# A minibinder against a bacterial GYD domain-containing protein

A helix-borne tyrosine is the landmark of this site on a bacterial GYD domain-containing protein. Beside it lies a strand available for backbone pairing, and farther along sit an isoleucine and an arginine.

Target sequence: MIFHITSQHDYESCEGTQEQRGEDVRPRSERQQWVEGNDKVKVIGAYGYQTQHRYYAIVEADDYADVQALFSAAGHIRAGEVEVVPVNDAIAKRKEFGEWGKYPV

Starting 76-residue binder: GERVLTRRLELDADDDDASLERFFEDFLELYRELARDNGVDINDDNGNYSLRFKRKDGKYSAELTLVRVSDDDDDQ

Computed backbone of the complex, before any changes:
Amino acid sequence: MIFHITSQHDYESCEGTQEQRGEDVRPRSERQQWVEGNDKVKVIGAYGYQTQHRYYAIVEADDYADVQALFSAAGHIRAGEVEVVPVNDAIAKRKEFGEWGKYPV
Amino acid sequence: GERVLTRRLELDADDDDASLERFFEDFLELYRELARDNGVDINDDNGNYSLRFKRKDGKYSAELTLVRVSDDDDDQ
Repeated sequence: MIFHITSQHDYESCEGTQEQRGEDVRPRSERQQWVEGNDKVKVIGAYGYQTQHRYYAIVEADDYADVQALFSAAGHIRAGEVEVVPVNDAIAKRKEFGEWGKYPV
Repeated sequence: GERVLTRRLELDADDDDASLERFFEDFLELYRELARDNGVDINDDNGNYSLRFKRKDGKYSAELTLVRVSDDDDDQ
């Protein structure tokens, strides 16, 4: 099952802002490790709109609970707001129906 | 789709990690129960629900929105 995630960090709760103020936070490489996924969540794509402290992901998992666990452990829920929505894979469906590439460009 | 139900669960932000884990477990139980009681298939990839988690004003909140999908919502 495919999920779309939007993560919006709040300025005061973002670990990058806290680090700039000299606060004791996790290393950046550890904070970003979530993009590798885990044994229950495959990260298909992970993208950042850094100037707005906003992140986007497309993931595959059997259950929303596994997705929530990944983003909770990554600190995204503590940092602001996270939305999780199940989505269909329109590219995969178009290929399954044999329609991919049938129209002139 | 037609919005069937919106439900929120809140917790104060001062809680430790164990309390936050229990909050998400309670939300998971609520989500599954509400989806079943409203006839929403949580295993359907047609966008039958949305989940929003946020921290604001010293509180964590989790919001479930359930959506009834009709035949006209299918983009296939």

In the starting model, the binder's second strand paired with the target from G80 to V84, while its first helix lay against target Y64, A65, Q68 and I77. All structures here were modeled, so every effect on binding is a prediction rather than a measurement. Each round mutated the best binder so far, called the reference, and was compared with it.

## Round 1: F53N

The predicted consequence of F53N for complex formation was a loss. On the binder's second strand, F53 had rested against target Y64, Q68 and I77. Asparagine kept the I77 contact and the backbone pairing with target V82, and hydrogen-bonded to Y64, but that bond apparently could not replace a broad nonpolar surface.

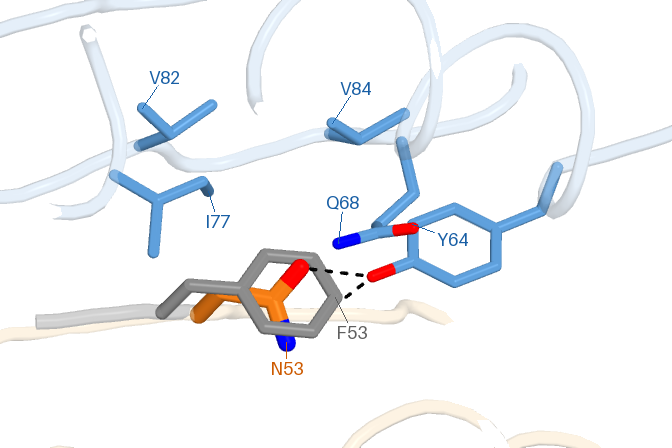
F53N near target Y64, Q68, I77, V82 and V84, with the old side chain gray, the new one orange and target residues blue. Only one of the repeated predictions is pictured each time, with dashes for its possible hydrogen bonds; a bond that most other predictions lack is treated as absent in the text.

## Round 2: L51V

L51V pushed predicted binding upward and became the reference. Both side chains met target Y64, with the backbone bonded to target V84, while contact with target Q68 shifted from binder F24 to L28. Valine is compact and well suited to strands, which may have helped seat this one.

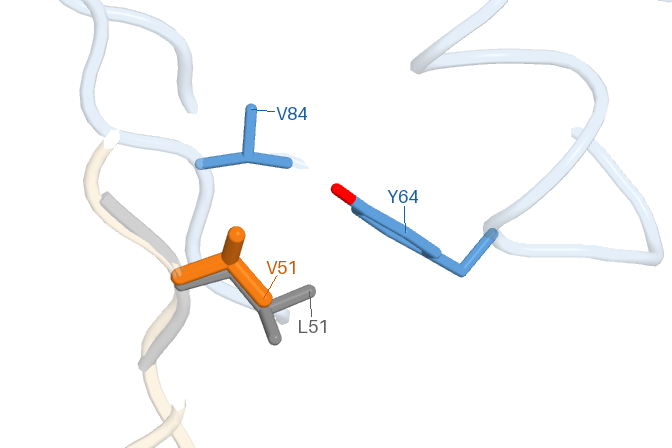
L51V beside target Y64 and V84.

## Round 3: Y31F

The Y31F mutant looked like an improvement in the model and was carried forward. Either ring on the binder's first helix leaned on target Y64, so the hydroxyl may have been costly to shield from water. Binder F24 also gained a hydrogen bond to target Q68 involving backbone, and binder F53 gained side-chain contact with target V82.

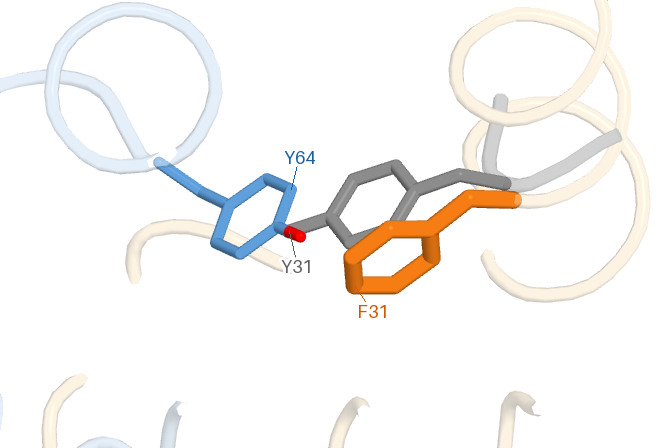
Y31F next to target Y64.

## Round 4: K54R

K54R made no real difference to predicted complex formation and was not kept. On the pairing strand, arginine turned lysine's contact with target E81 into a salt bridge, while binder F53 lost its packing against target V82. Charge pairs open to water often yield little net benefit.

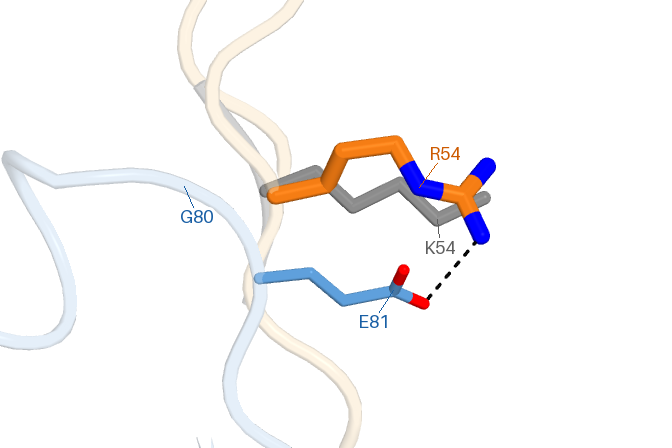
K54R with target G80 and E81.

## Round 5: F53N

Tried on the updated reference, F53N again pushed predicted binding downward. Asparagine retained target I77 and the backbone pairing but gave up packing against target Q68 and V82, and binder F24 slipped off target S72. A small polar group seemed a poor filler for this space.

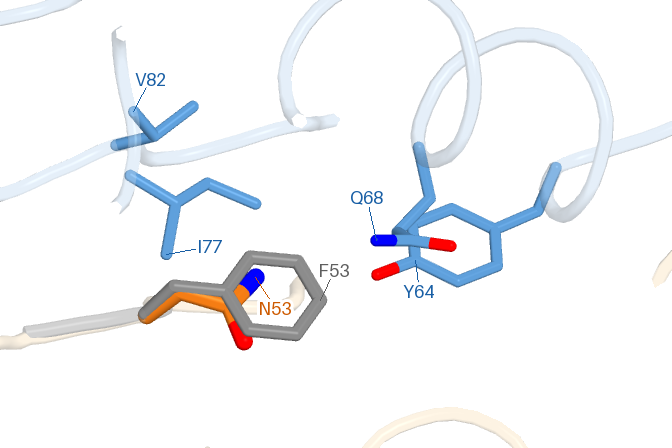
F53N among target Y64, Q68, I77 and V82.

## Round 6: D44S/K54R

The D44S/K54R mutant looked like a wash in the model and was set aside. In a binder loop, D44 had only grazed target M1 and P86, and serine merely brushed M1. R54 again formed its salt bridge with target E81, to no evident advantage.

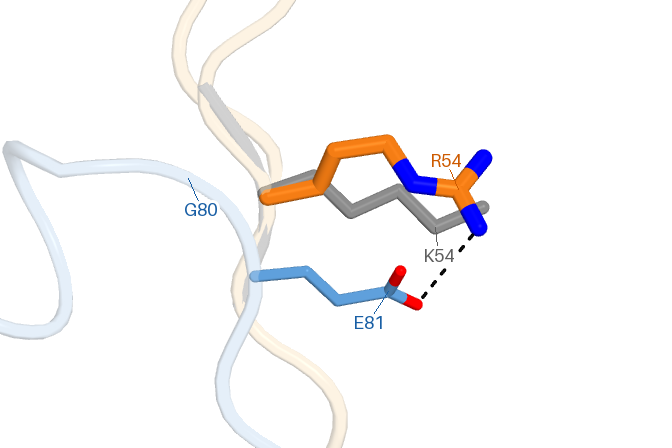
The K54R mutation near target G80 and E81.

## Round 7: N43H

For N43H, the computed effect on complex formation was negligible, and the reference stood. This loop asparagine had hydrogen-bonded to the backbone of target Y64, whereas histidine only skimmed target M1, D62 and D63. The bond therefore seemed dispensable.

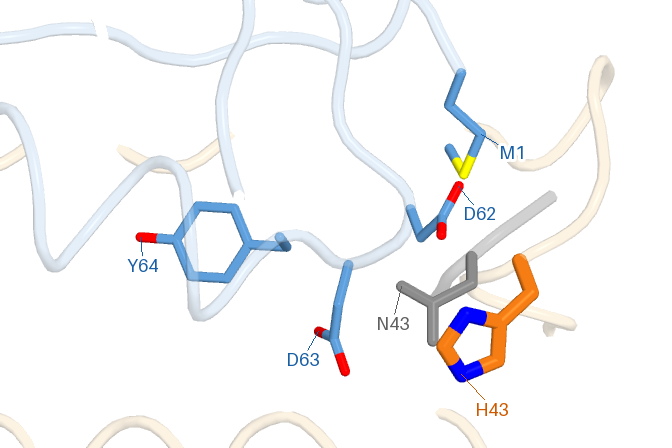
N43H near target M1, D62, D63 and Y64.

## Round 8: V51L/F53V

V51L/F53V moved predicted binding downward. Both strand positions kept their backbone bonds, and L51 still met target Y64, but V53 packed only against target I77, losing Q68 and V82. Valine may have been too short there, although the pair also undid the gain of round 2, so the blame could not be assigned.

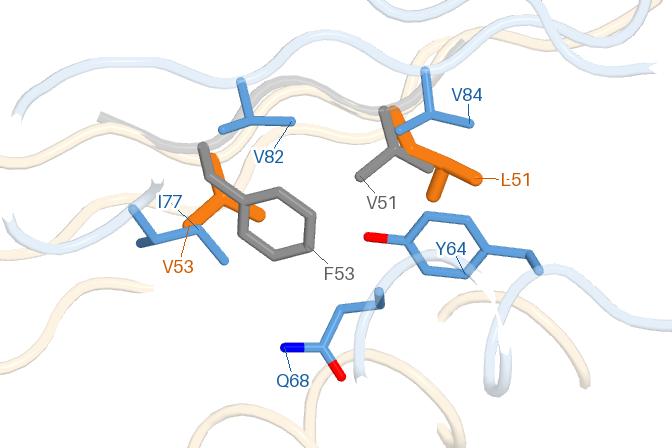
V51L/F53V with target Y64, Q68, I77, V82 and V84.

## Round 9: G47D/V51F

The G47D/V51F mutant looked like a large step backward in the model. Loop position 47 stayed at the fringe of target P86, and F51 kept valine's contacts with target Y64 and V84, while binder F24 lost its bond to target Q68. These small changes hardly explained the drop. The ring may have crowded Y64, or aspartate may have strained a loop suited to glycine.

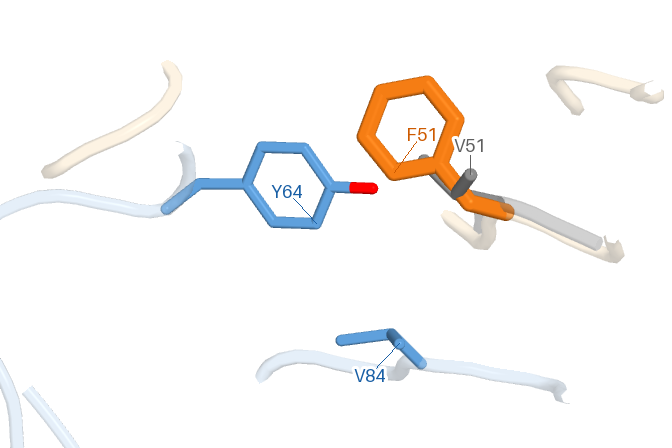
The V51F mutation beside target Y64 and V84.

## Round 10: K54Q

K54Q left predicted complex formation essentially unchanged and was not adopted. Glutamine lay against target E81 as lysine had, suggesting that this strand position did not need a positive charge.

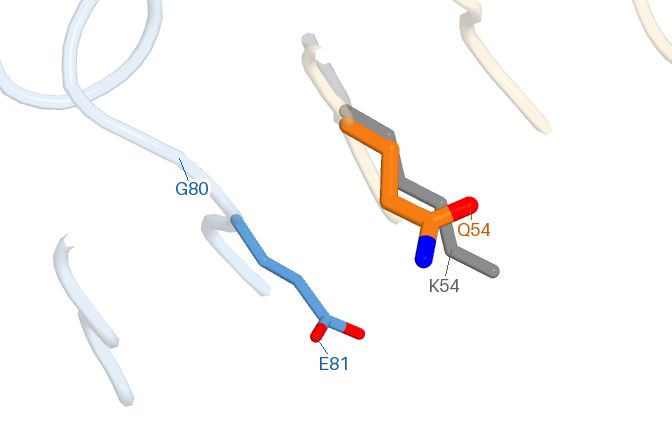
K54Q alongside target G80 and E81.

## Round 11: F24D/F53L

F24D/F53L drove predicted binding upward and became the reference. On the first helix, aspartate traded phenylalanine's packing against target S72 and I77 for a hydrogen bond to S72, keeping the bond to target Q68. L53 held Q68, I77 and the strand pairing, though it no longer packed against target V82.

Binder L20 and Y60 closed in on target I77, and binder N43 bonded to target D63, while binder R55 lost its bond to target S13. Removing both rings may have let the binder settle around I77, but neither mutation was tested alone.

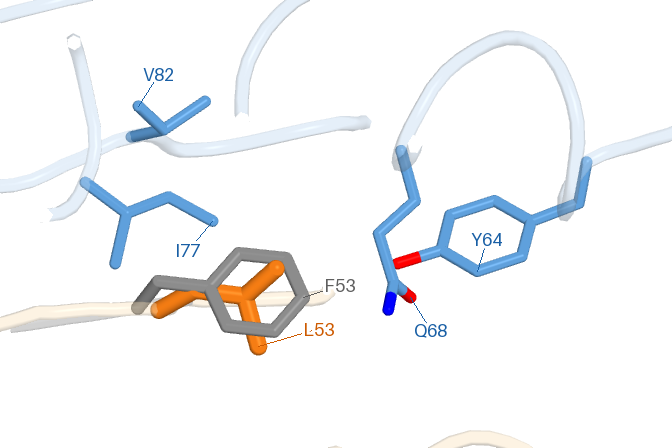
The F53L mutation among target Y64, Q68, I77 and V82.

## Round 12: D75N

The D75N mutant looked neutral in the model and was dropped. Near the binder's C-terminus, neither residue made lasting contact with the target, so the lost charge presumably mattered little.

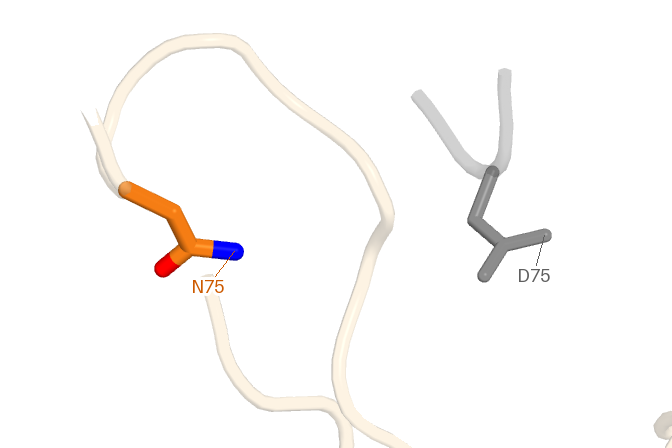
D75N, with the old binder laid onto the new pose and no target residue close enough to draw.

## Round 13: K54R

On the new reference, K54R again had no clear consequence for predicted complex formation and was not retained. This time arginine simply lay against target E81, like lysine, without a salt bridge.

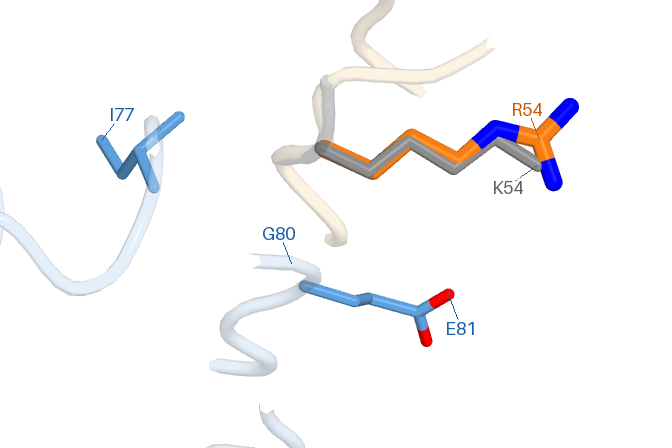
K54R with target I77, G80 and E81.

## Round 14: D24V/K54R

D24V/K54R moved predicted binding in neither direction, leaving the reference in place. Valine kept the bond to target Q68 but not the one to target S72, and R54 formed a salt bridge with target E81. Since K54R alone had been neutral, aspartate's bond to S72 was probably not essential.

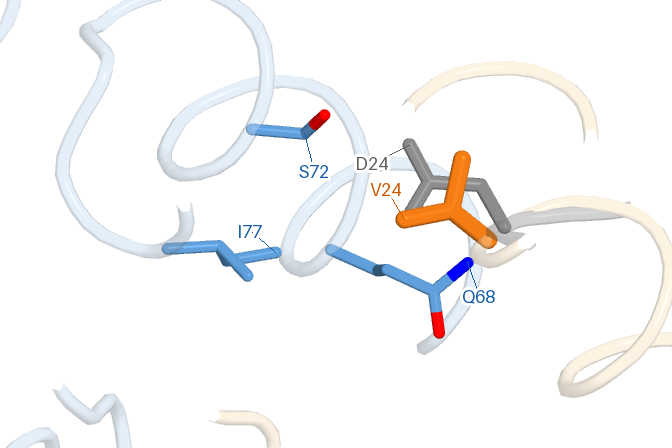
The D24V mutation near target Q68, S72 and I77.

## Round 15: F31Y

The F31Y mutant looked like a step backward in the model. The ring still met target Y64, so the contacts offered no explanation. The result mirrored round 3, however, strengthening the inference that a hydroxyl was unwelcome here.

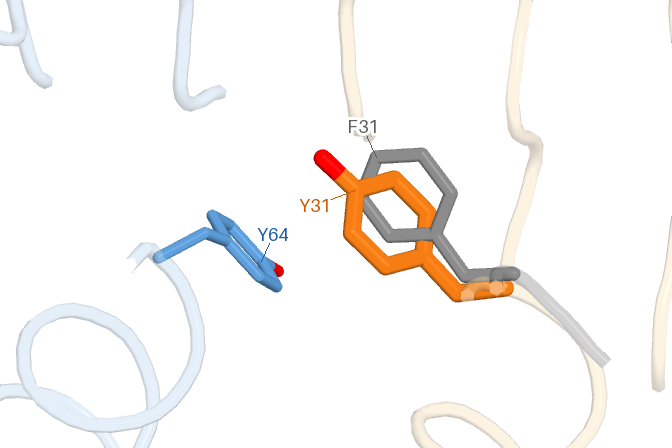
F31Y next to target Y64.

## Round 16: D41N

D41N brought no appreciable change in predicted complex formation and was not kept. This binder loop position had no persistent contact with the target as either acid or amide.

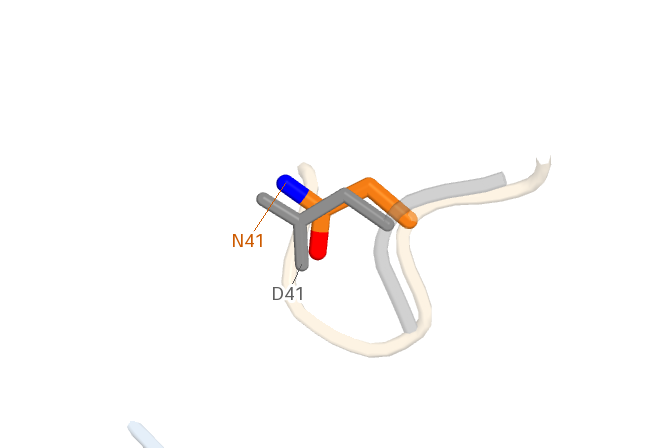
D41N, with no target residue near enough to be drawn.

## Round 17: G47K/R52M

G47K/R52M left predicted binding about level, and the reference stayed. Where glycine had scarcely reached target P86, lysine lay along P86, V87 and N88 and hydrogen-bonded to N88. On the strand, methionine replaced arginine's salt bridges to target E81 and E83 with packing against both. Gains and losses may have canceled, or neither may have mattered much.

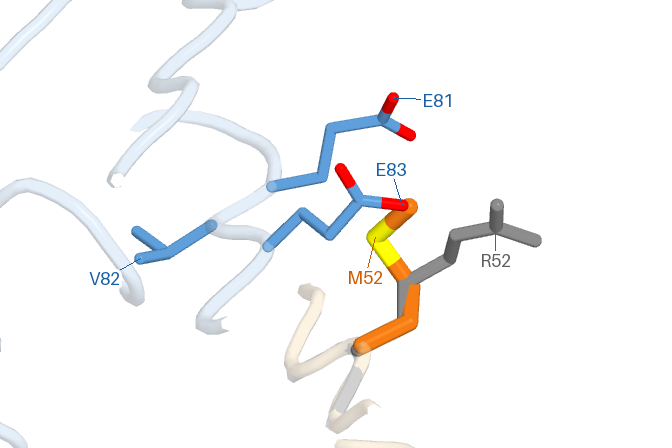
The R52M mutation with target E81, V82 and E83.

## Round 18: R55Q/Y60K

The R55Q/Y60K mutant looked like a setback in the model. Q55 kept contact with target R78 and the backbone bond to target G80, and added target I77. On the binder's third strand, Y60 had covered I77 and R78, but lysine made only glancing contact with I77. Binder D17 also lost its salt bridge to R78, and binder L20 left I77. Losing the ring plausibly loosened this end, though the mutations were not separated.

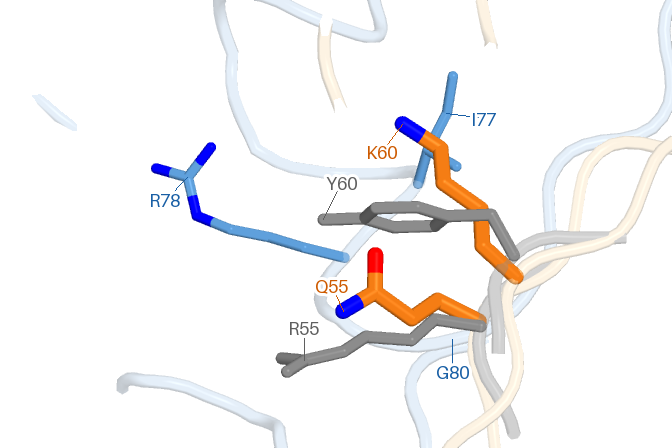
R55Q/Y60K near target I77, R78 and G80.

## Round 19: F27L/L53F

The predicted consequence of F27L/L53F for complex formation was a loss. On the first helix, F27 had touched target Y64, whereas leucine met target Q68 instead. F53 kept target I77, left Q68 and packed against target V82 and V84. Reduced coverage of Y64, renewed bulk at binder position 53, or both could have been responsible.

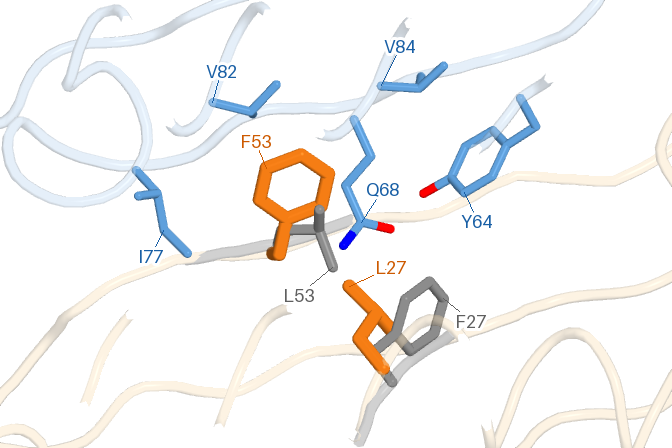
F27L/L53F with target Y64, Q68, I77, V82 and V84.

## The final design

The best binder was the reference from round 11, carrying F24D/Y31F/L51V/F53L. It was predicted to bind far better than the starting design, with a confidently modeled interface.

Final sequence: GERVLTRRLELDADDDDASLERFDEDFLELFRELARDNGVDINDDNGNYSVRLKRKDGKYSAELTLVRVSDDDDDQ

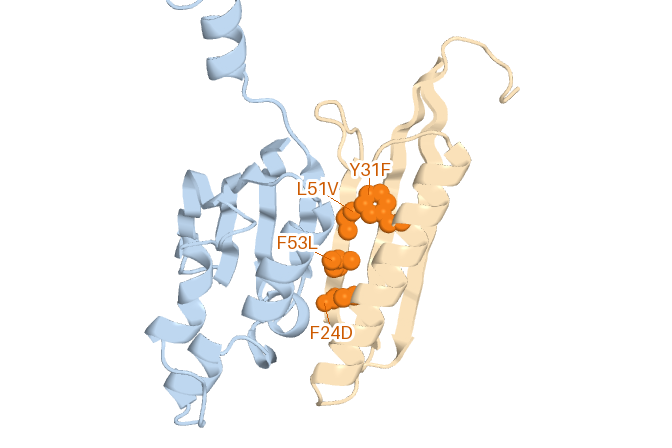
The final complex, with the target pale blue, the binder pale orange and side chains that differ from the start as orange spheres.

## What this target wants

The predictions favored a strand paired through the backbone, with binder positions 51, 53 and 55 bonded to target V84, V82 and G80, and nonpolar side chains around target Y64. Binder F27, L28, F31, I42 and V51 surrounded that tyrosine. Phenylalanine beat tyrosine at 31, and valine beat leucine at 51, where phenylalanine was part of a large loss.

Around target I77 and R78, the favored arrangement was binder L20, L53, R55 and Y60, with binder D17 supplying a salt bridge to R78. Binder position 53 appeared to need a substantial hydrophobic side chain, and leucine did best when paired with a small residue at 24, either aspartate or valine.

The models argued against asparagine at binder position 53 and tyrosine at 31, and against the combinations V51L/F53V, G47D/V51F, R55Q/Y60K and F27L/L53F. Binder positions 41, 43, 44, 54 and 75 tolerated the substitutions tried, and an extra salt bridge to target E81 brought no predicted gain.